Mutating a minibinder against a CRM domain-containing protein

The target is a CRM domain-containing protein from Actinomycetota.

Target sequence: MALTGKQVRQLRSLAHHLNPIIHIGKFDITDALVKETEAALENRELIKCAVQDGSDLEAREAADMLAERTNADVVQVIGHRFSLYRESSRDDIEKIKLV

Starting binder: SSEEETFEVDGVTVTLRVKLKGNRIIASVEASNGAFQQLARKAKGKPTKKDMEKLAERAKKNAADSFSEKVLEKIAETLIRMAVKKGLVKLNNQ

The predicted pose of the binder on its target:
């Protein structure tokens, strides 16, 4: 379901301090990258991704594509980076409490 | 400006998409065996058939471990034909 505007602002504030952990390079978006992203979302719920120079994808395109394949929400797109959010199904992590 | 085509070879169903966005040609490959990729090639101006051929070669390389050579060639051939048929690229002799 869609995030509210208040929830998006909360997530953007949290994402500001993140370093990218998912990198989109010369292979663009593959099933391997999707699986890596799904695992990161399950462990962290909110992640930052970066489109590297080897990719001809624009960040908005990459964000929309990857979010669709991982059933995540795009929180923010800035420059060559973007942040994704998906609530984890795990109950053994410190989950983000959405406002 | 984009449409999809689907084919089946040796029990593997493959769905292909090609679209043009500005000077980027974007291709998608999705298959019943779980293989998936979305890739782009930026051209200097309107993409040419050669740009599409290079993008199709990248798609084959990315998926080399996921498909037989027969399926890989069909993917590349179909991606190129889709781009030409839909007028997304300039032909070599235009």
């Amino acid at each position: 379901m869609a995030l509210t505007g208040k929830q998006v602002r909360q997530l953007r504030s949290l994402a500001h301090h993140l370093n990218p952990i998912i990198h989109i390079g010369k292979f663009d978006i593959t099933d391997a990258l999707v699986k890596e992203t799904e695992a990161a979302l399950e462990n962290r719920e909110l992640i930052k991704c970066a489109v590297q120079d080897g990719s001809d994808l624009e960040a908005r395109e990459a964000a929309d594509m990857l979010a669709e394949r991982t059933n995540a929400d795009v929180v923010q797109v800035i420059g060559h980076r973007f942040s994704l959010y998906r609530e984890s199904s795990r109950d053994d992590i410190e989950k983000i409490k959405l406002v | 400006s984009s449409e999809e085509e689907t084919f089946e070879v040796d029990g593997v169903t493959v769905t292909l998409r090609v679209k043009l966005k500005g000077n980027r040609i974007i291709a998608s490959v999705e298959a019943s065996n779980g293989a998936f990729q979305q890739l782009a090639r930026k051209a200097k101006g309107k993409p040419t058939k050669k740009d599409m051929e290079k993008l199709a070669e990248r798609a084959k390389k990315n998926a080399a471990d996921s498909f037989s050579e027969k399926v890989l060639e069909k993917i590349a051939e179909t991606l190129i034909r889709m781009a030409v048929k839909k007028g997304l690229v300039k032909l070599n002799n235009q």

All structures and changes in binding here are predictions, not measurements.

The first design combines I26T and R58K. Binder Ile26 only grazes target Glu61 and Met65, while binder Arg58 forms a salt bridge with target Asp28 and a hydrogen bond to the target's Lys26 backbone. The pair is expected to help, so it becomes the template, the best design so far and the base for further mutations. Lys58 keeps both interactions, and Thr26 remains marginal. Binder Lys19 takes over from Lys21 in pairing with target Glu61, though neither mutation can be credited alone.

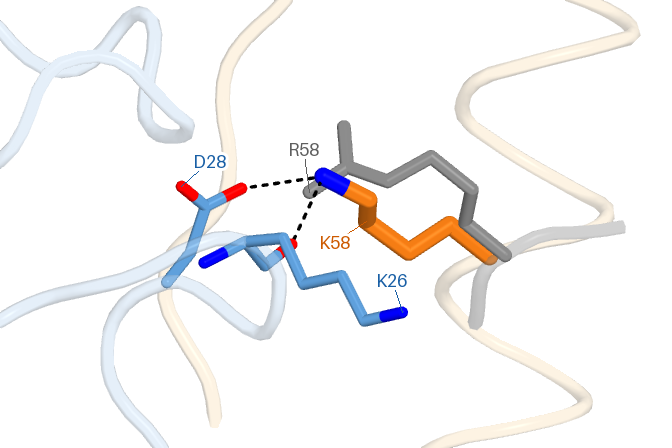
R58K beside target Lys26 and Asp28, with the old side chain gray, the new one orange and target residues blue. Throughout, dashed lines are the polar contacts of just the one model drawn; the text follows the consensus of the predictions, so the two can differ.

Next come Q38M and K42H, on the binder's fourth strand. Gln38 pairs backbone to backbone with target Ile29 and rests against Leu57 and Met65, while the binder's Lys42 backbone bonds to target Asp56. This design comes out far behind in the prediction. It has no reliable bound structure, so contacts cannot explain why.

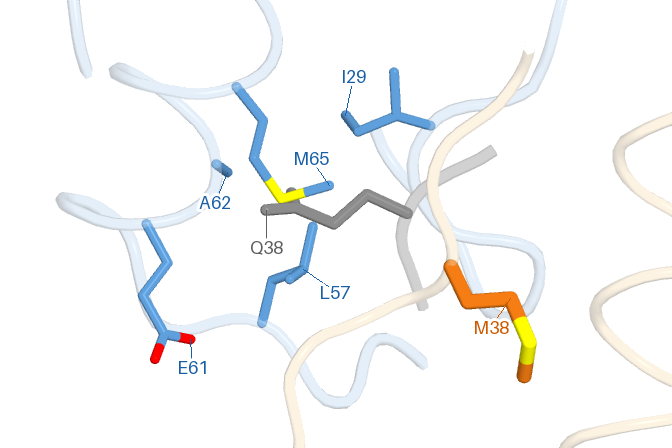
Q38M with target Ile29, Leu57, Glu61, Ala62 and Met65.

F36V and Q37V change the same strand. Phe36 lies against target Ile29, Val34, Met65 and Arg69 and bonds through its backbone to Asp31, whereas binder Gln37 hardly reaches the target. Together they are expected to hurt badly, leaving the binder without a convincing placement. Losing the well-packed ring is the likelier cause.

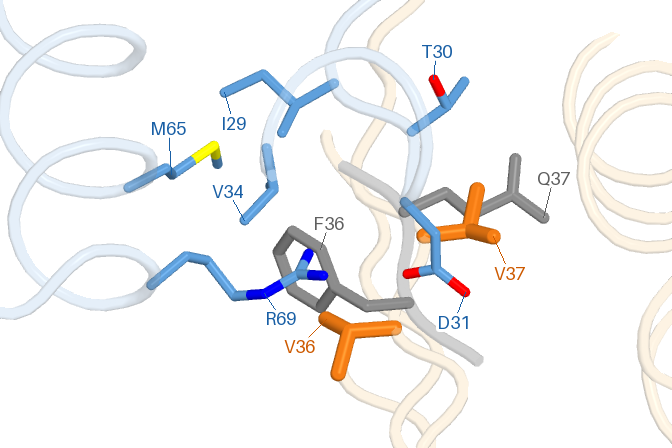
F36V and Q37V near target Ile29, Thr30, Asp31, Val34, Met65 and Arg69.

T26Y and A35T replace two lightly engaged binder residues: Thr26 on the third strand brushes target Leu57 and Glu61, and Ala35 on the fourth brushes target Asp31. The design comes out ahead in the prediction, and both mutations join the template. Tyr26 now packs against target Leu57, Glu61 and Met65, and binder Lys21 regains its salt bridge, while Thr35 adds little. The ring probably fills space that threonine cannot reach, although it is not tested alone.

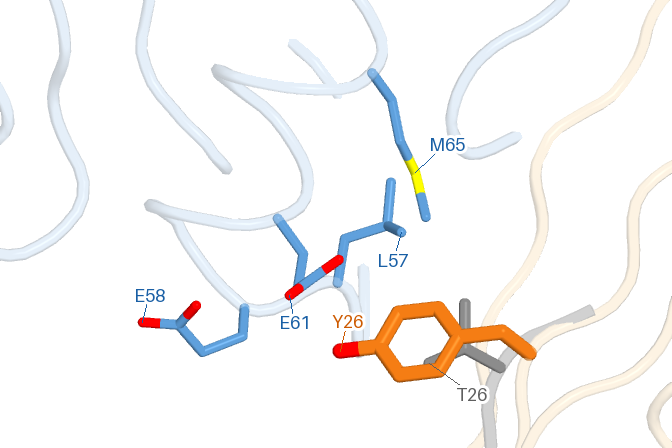
T26Y with target Leu57, Glu58, Glu61 and Met65.

The next design carries R24K and F36L. Binder Arg24 bonds to the target's Asp56 backbone and leans on Glu58, while binder Phe36 covers target Asp31, Val34 and Arg69. The prediction puts it far behind. Lys24 keeps the hydrogen bond and adds a salt bridge to target Glu61, which binder Lys19 and Lys21 release. Leu36 no longer packs against target Val34 or Asp31, suggesting that a smaller hydrophobic side chain cannot replace the ring.

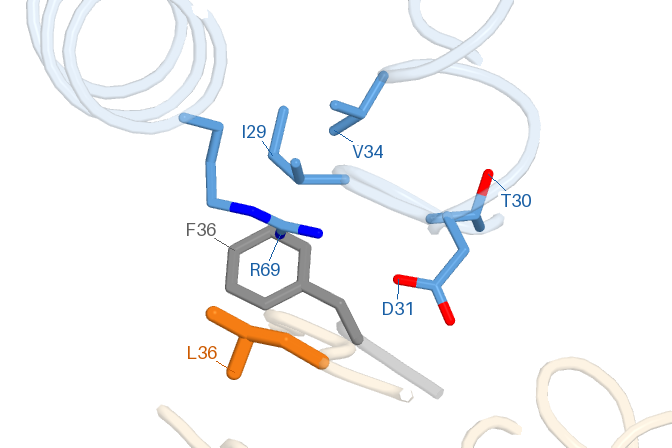
F36L among target Ile29, Thr30, Asp31, Val34 and Arg69.

K21R and R41E alter binder Lys21, salt-bridged to target Glu61, and binder Arg41, which just reaches target Asp56. This combination is expected to hurt a great deal. Arg21 keeps the bridge, but Glu41 puts a negative charge beside that aspartate, making repulsion a plausible cause. Binder Glu30 also loses its bridge to target Arg69, and binder Phe36 its backbone pairing with target Asp31.

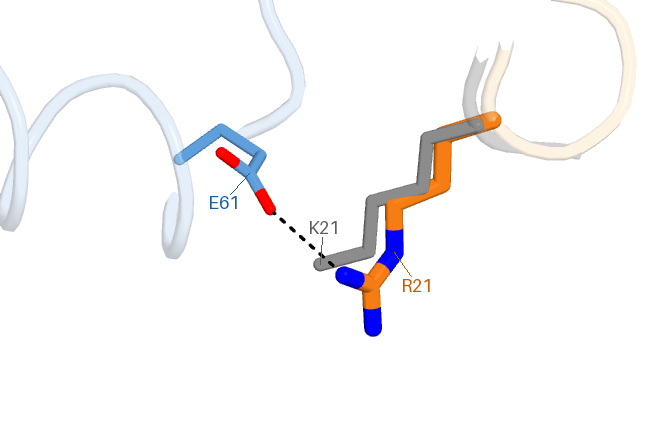
K21R next to target Glu61.

N62I changes a residue in the binder's first helix, where Asn62 sits against target Phe27 and bonds to its backbone. Predicted binding stays about the same, so the template is unchanged. Isoleucine keeps the packing but cannot make the hydrogen bond. Binder Glu30 and Phe36 lose the same contacts as in the previous design, which suggests those losses do not explain that result.

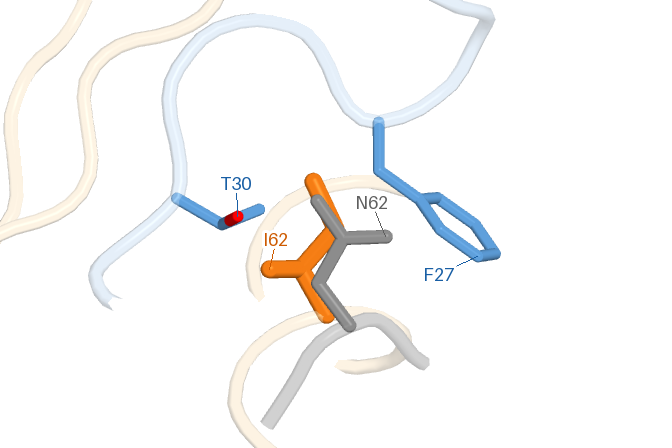
N62I beside target Phe27 and Thr30.

E30D and T35K follow. Binder Glu30 pairs with target Arg69, and binder Thr35 skims target Asp31. The design comes out level in the prediction and is not adopted. The shorter Asp30 holds its salt bridge and Lys35 adds one to target Asp31, perhaps too exposed to water to be worth much.

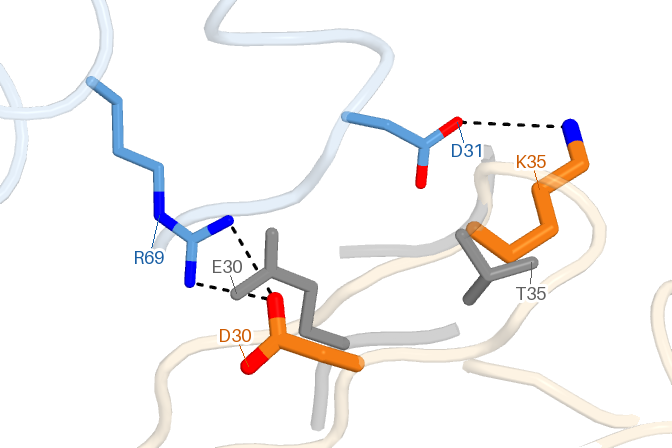
E30D and T35K with target Asp31 and Arg69.

F36V alone replaces the ring lying against target Asp31, Val34 and Arg69. It is expected to hurt severely. Of those three, valine packs only against Arg69, and the backbone pairing with Asp31 goes too. This isolates binder position 36, where a short, branched side chain apparently cannot span the patch.

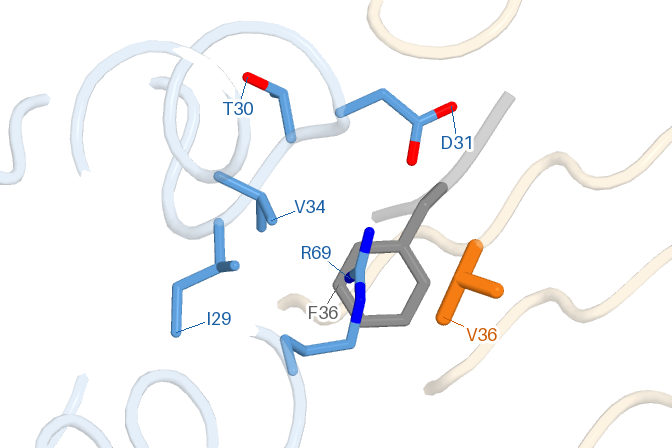
F36V among target Ile29, Thr30, Asp31, Val34 and Arg69.

Another design pairs S28V with Q38F. Binder Ser28, on the third strand, has no lasting target contact, while binder Gln38 pairs with the target's Ile29 backbone and touches Met65. It lands far behind in the prediction. With no dependable bound structure, there are no new contacts to show which mutation is responsible.

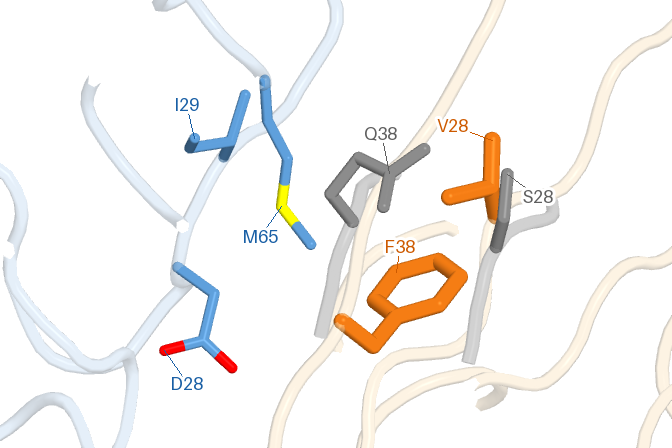
Q38F and S28V laid onto the earlier design's pose, with target Asp28, Ile29 and Met65.

A40H replaces binder Ala40, which nestles against target Asp56 and Leu57 and bonds through its backbone to target Asp28. The mutation is expected to hurt greatly, and the binder's placement becomes uncertain. Most likely, a site that accommodates a methyl group has no room for a histidine ring.

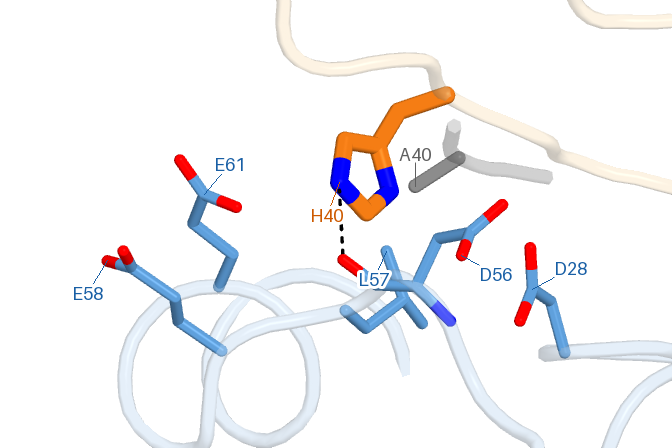
A40H with target Asp28, Asp56, Leu57, Glu58 and Glu61.

R24M and E30D both sit on the binder's third strand, where Arg24 contacts target Asp56 and Glu58, and the binder's Glu30 bridges to target Arg69. Little change is predicted, and neither is kept. Met24 trades a hydrogen bond for packing on target Asp56, and Asp30 again holds the bridge. A positive charge at binder position 24 therefore seems optional.

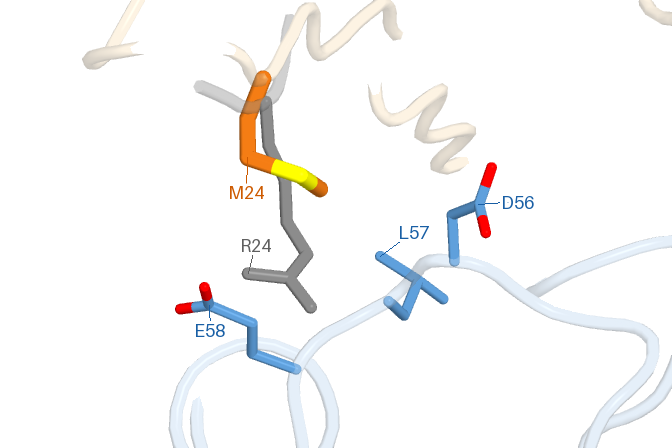
R24M near target Asp56, Leu57 and Glu58.

K21S and F36I replace the lysine paired with target Glu61 and the ring covering target Asp31, Val34 and Arg69. In the prediction, this design falls far behind. Ser21 makes no stable contact, and Ile36, like valine, packs only against target Arg69. Given the F36V result, losing the ring may be enough to explain it.

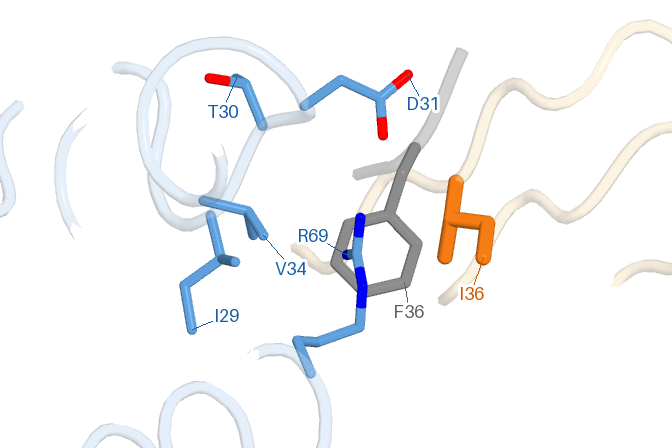
F36I among target Ile29, Thr30, Asp31, Val34 and Arg69.

F36G and A40M change that same ring and the alanine against target Asp56 and Leu57. They are expected to hurt heavily, and no trustworthy complex emerges. Either could be responsible, since glycine removes the side chain altogether and methionine adds bulk where space appears tight.

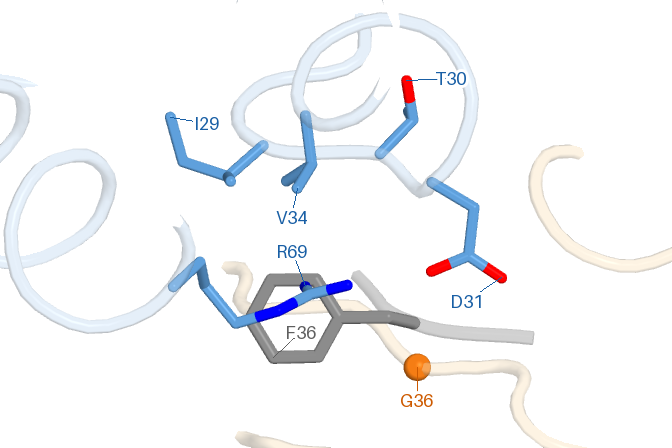
F36G with target Ile29, Thr30, Asp31, Val34 and Arg69.

Q38F by itself replaces the glutamine that pairs with target Ile29 and touches Met65. It comes out ahead in the prediction and enters the template. Phe38 keeps the backbone pairing and packs against target Ile29, Leu57, Glu61 and Met65, so the ring probably suits this largely hydrophobic patch better than a polar amide does. The earlier setback with Q38F on the same template thus points to S28V, alone or in combination with the ring.

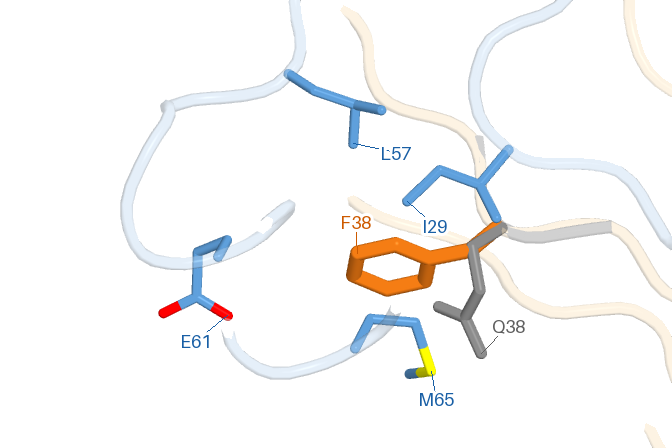
Q38F with target Ile29, Leu57, Glu61 and Met65.

L39Y and K42R come next. Binder Leu39 rests on target Asp28, and binder Lys42 contacts target Asp56. The pair is expected to hurt substantially. Arg42 preserves the lysine's contacts, but Tyr39 only grazes target Asp28 and Leu57. A poorly fitting tyrosine is the simpler explanation, though K42R cannot be cleared.

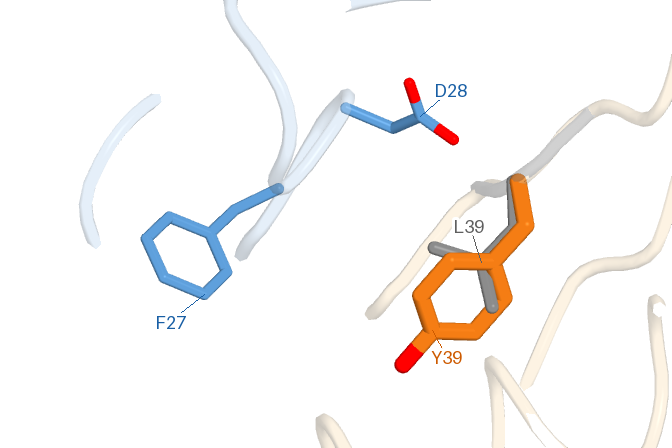
L39Y beside target Phe27 and Asp28.

L39V shortens the same leucine next to target Asp28. The prediction is essentially unchanged, and the template keeps leucine. Valine maintains the packing, so a smaller aliphatic side chain seems sufficient. Binder Lys58 loses its bond to the target's Lys26 backbone at no evident cost.

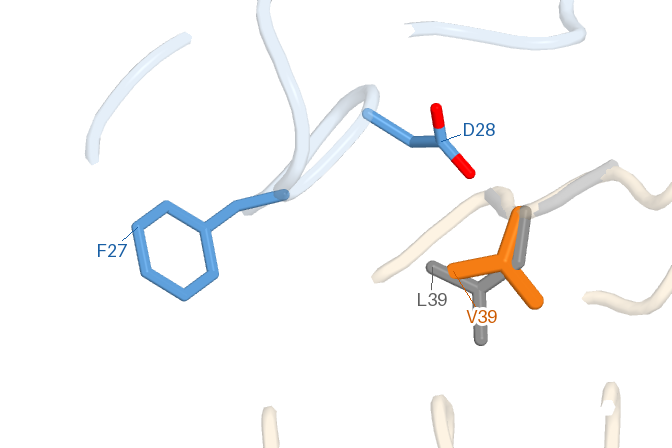
L39V beside target Phe27 and Asp28.

K21Y and F36Q alter binder Lys21, now bridging target Glu58 and Glu61, and binder Phe36, now against target Asp31, Val34, Met65 and Arg69. This design comes out behind in the prediction. Tyr21 loses both salt bridges. Gln36 keeps the backbone pairing and bonds to target Arg69, but gives up target Val34 and Met65. Lost charge pairing and lost hydrophobic contact may both contribute.

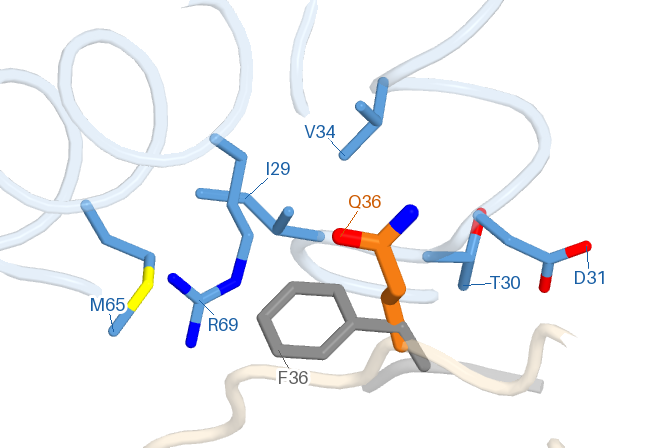
F36Q among target Ile29, Thr30, Asp31, Val34, Met65 and Arg69.

Q37V and N62I change binder Gln37, in faint contact with target Ile29 and Thr30, and binder Asn62, which bonds to target Phe27. They are expected neither to help nor to hurt, and are left out. Val37 stays peripheral and Ile62 keeps its packing. This tolerance supports F36V as the cause of the earlier result with F36V and Q37V.

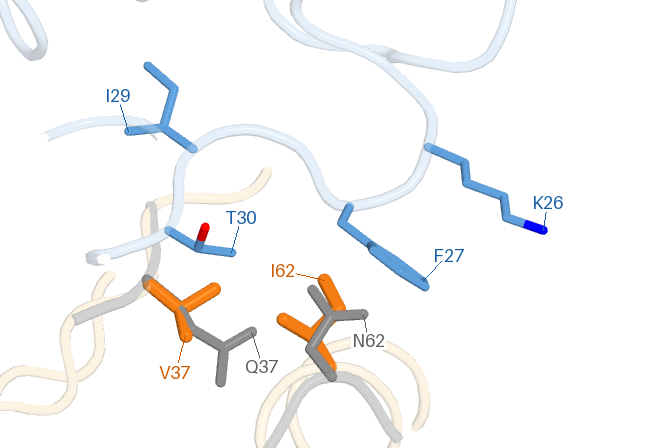
N62I and Q37V with target Lys26, Phe27, Ile29 and Thr30.

The best design overall carries I26Y, A35T, Q38F and R58K, and comes out far ahead of the starting binder in the prediction.

Final binder: SSEEETFEVDGVTVTLRVKLKGNRIYASVEASNGTFQFLARKAKGKPTKKDMEKLAEKAKKNAADSFSEKVLEKIAETLIRMAVKKGLVKLNNQ

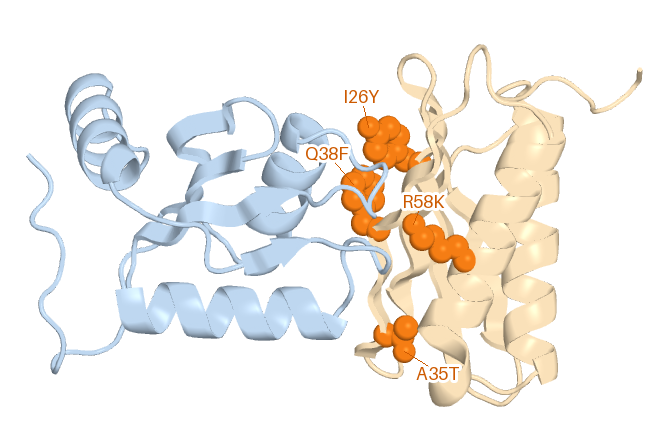
The whole final complex, with the target pale blue, the binder pale orange and side chains that differ from the start as orange spheres.

For this target, the predictions favor a binder strand that pairs with the backbone of target Ile29 and Asp31 and presents phenylalanines at positions 36 and 38 to the patch around target Ile29, Val34, Leu57 and Met65. The binder's Tyr26 appears to extend that packing. They also favor a small residue at binder position 40 and leucine or valine at 39. Around this core, binder lysines 19, 21 and 58 meet the acidic target residues Glu61, Glu58 and Asp28, while binder positions 24, 30, 35, 37 and 62 tolerate some variation.

The clearest things to avoid are replacing the binder's Phe36 and enlarging its Ala40. An acid at binder position 41, tyrosine at 39, valine at 28 and substitutions at 21 or 42 also look risky in the predictions, although each appears only alongside another mutation.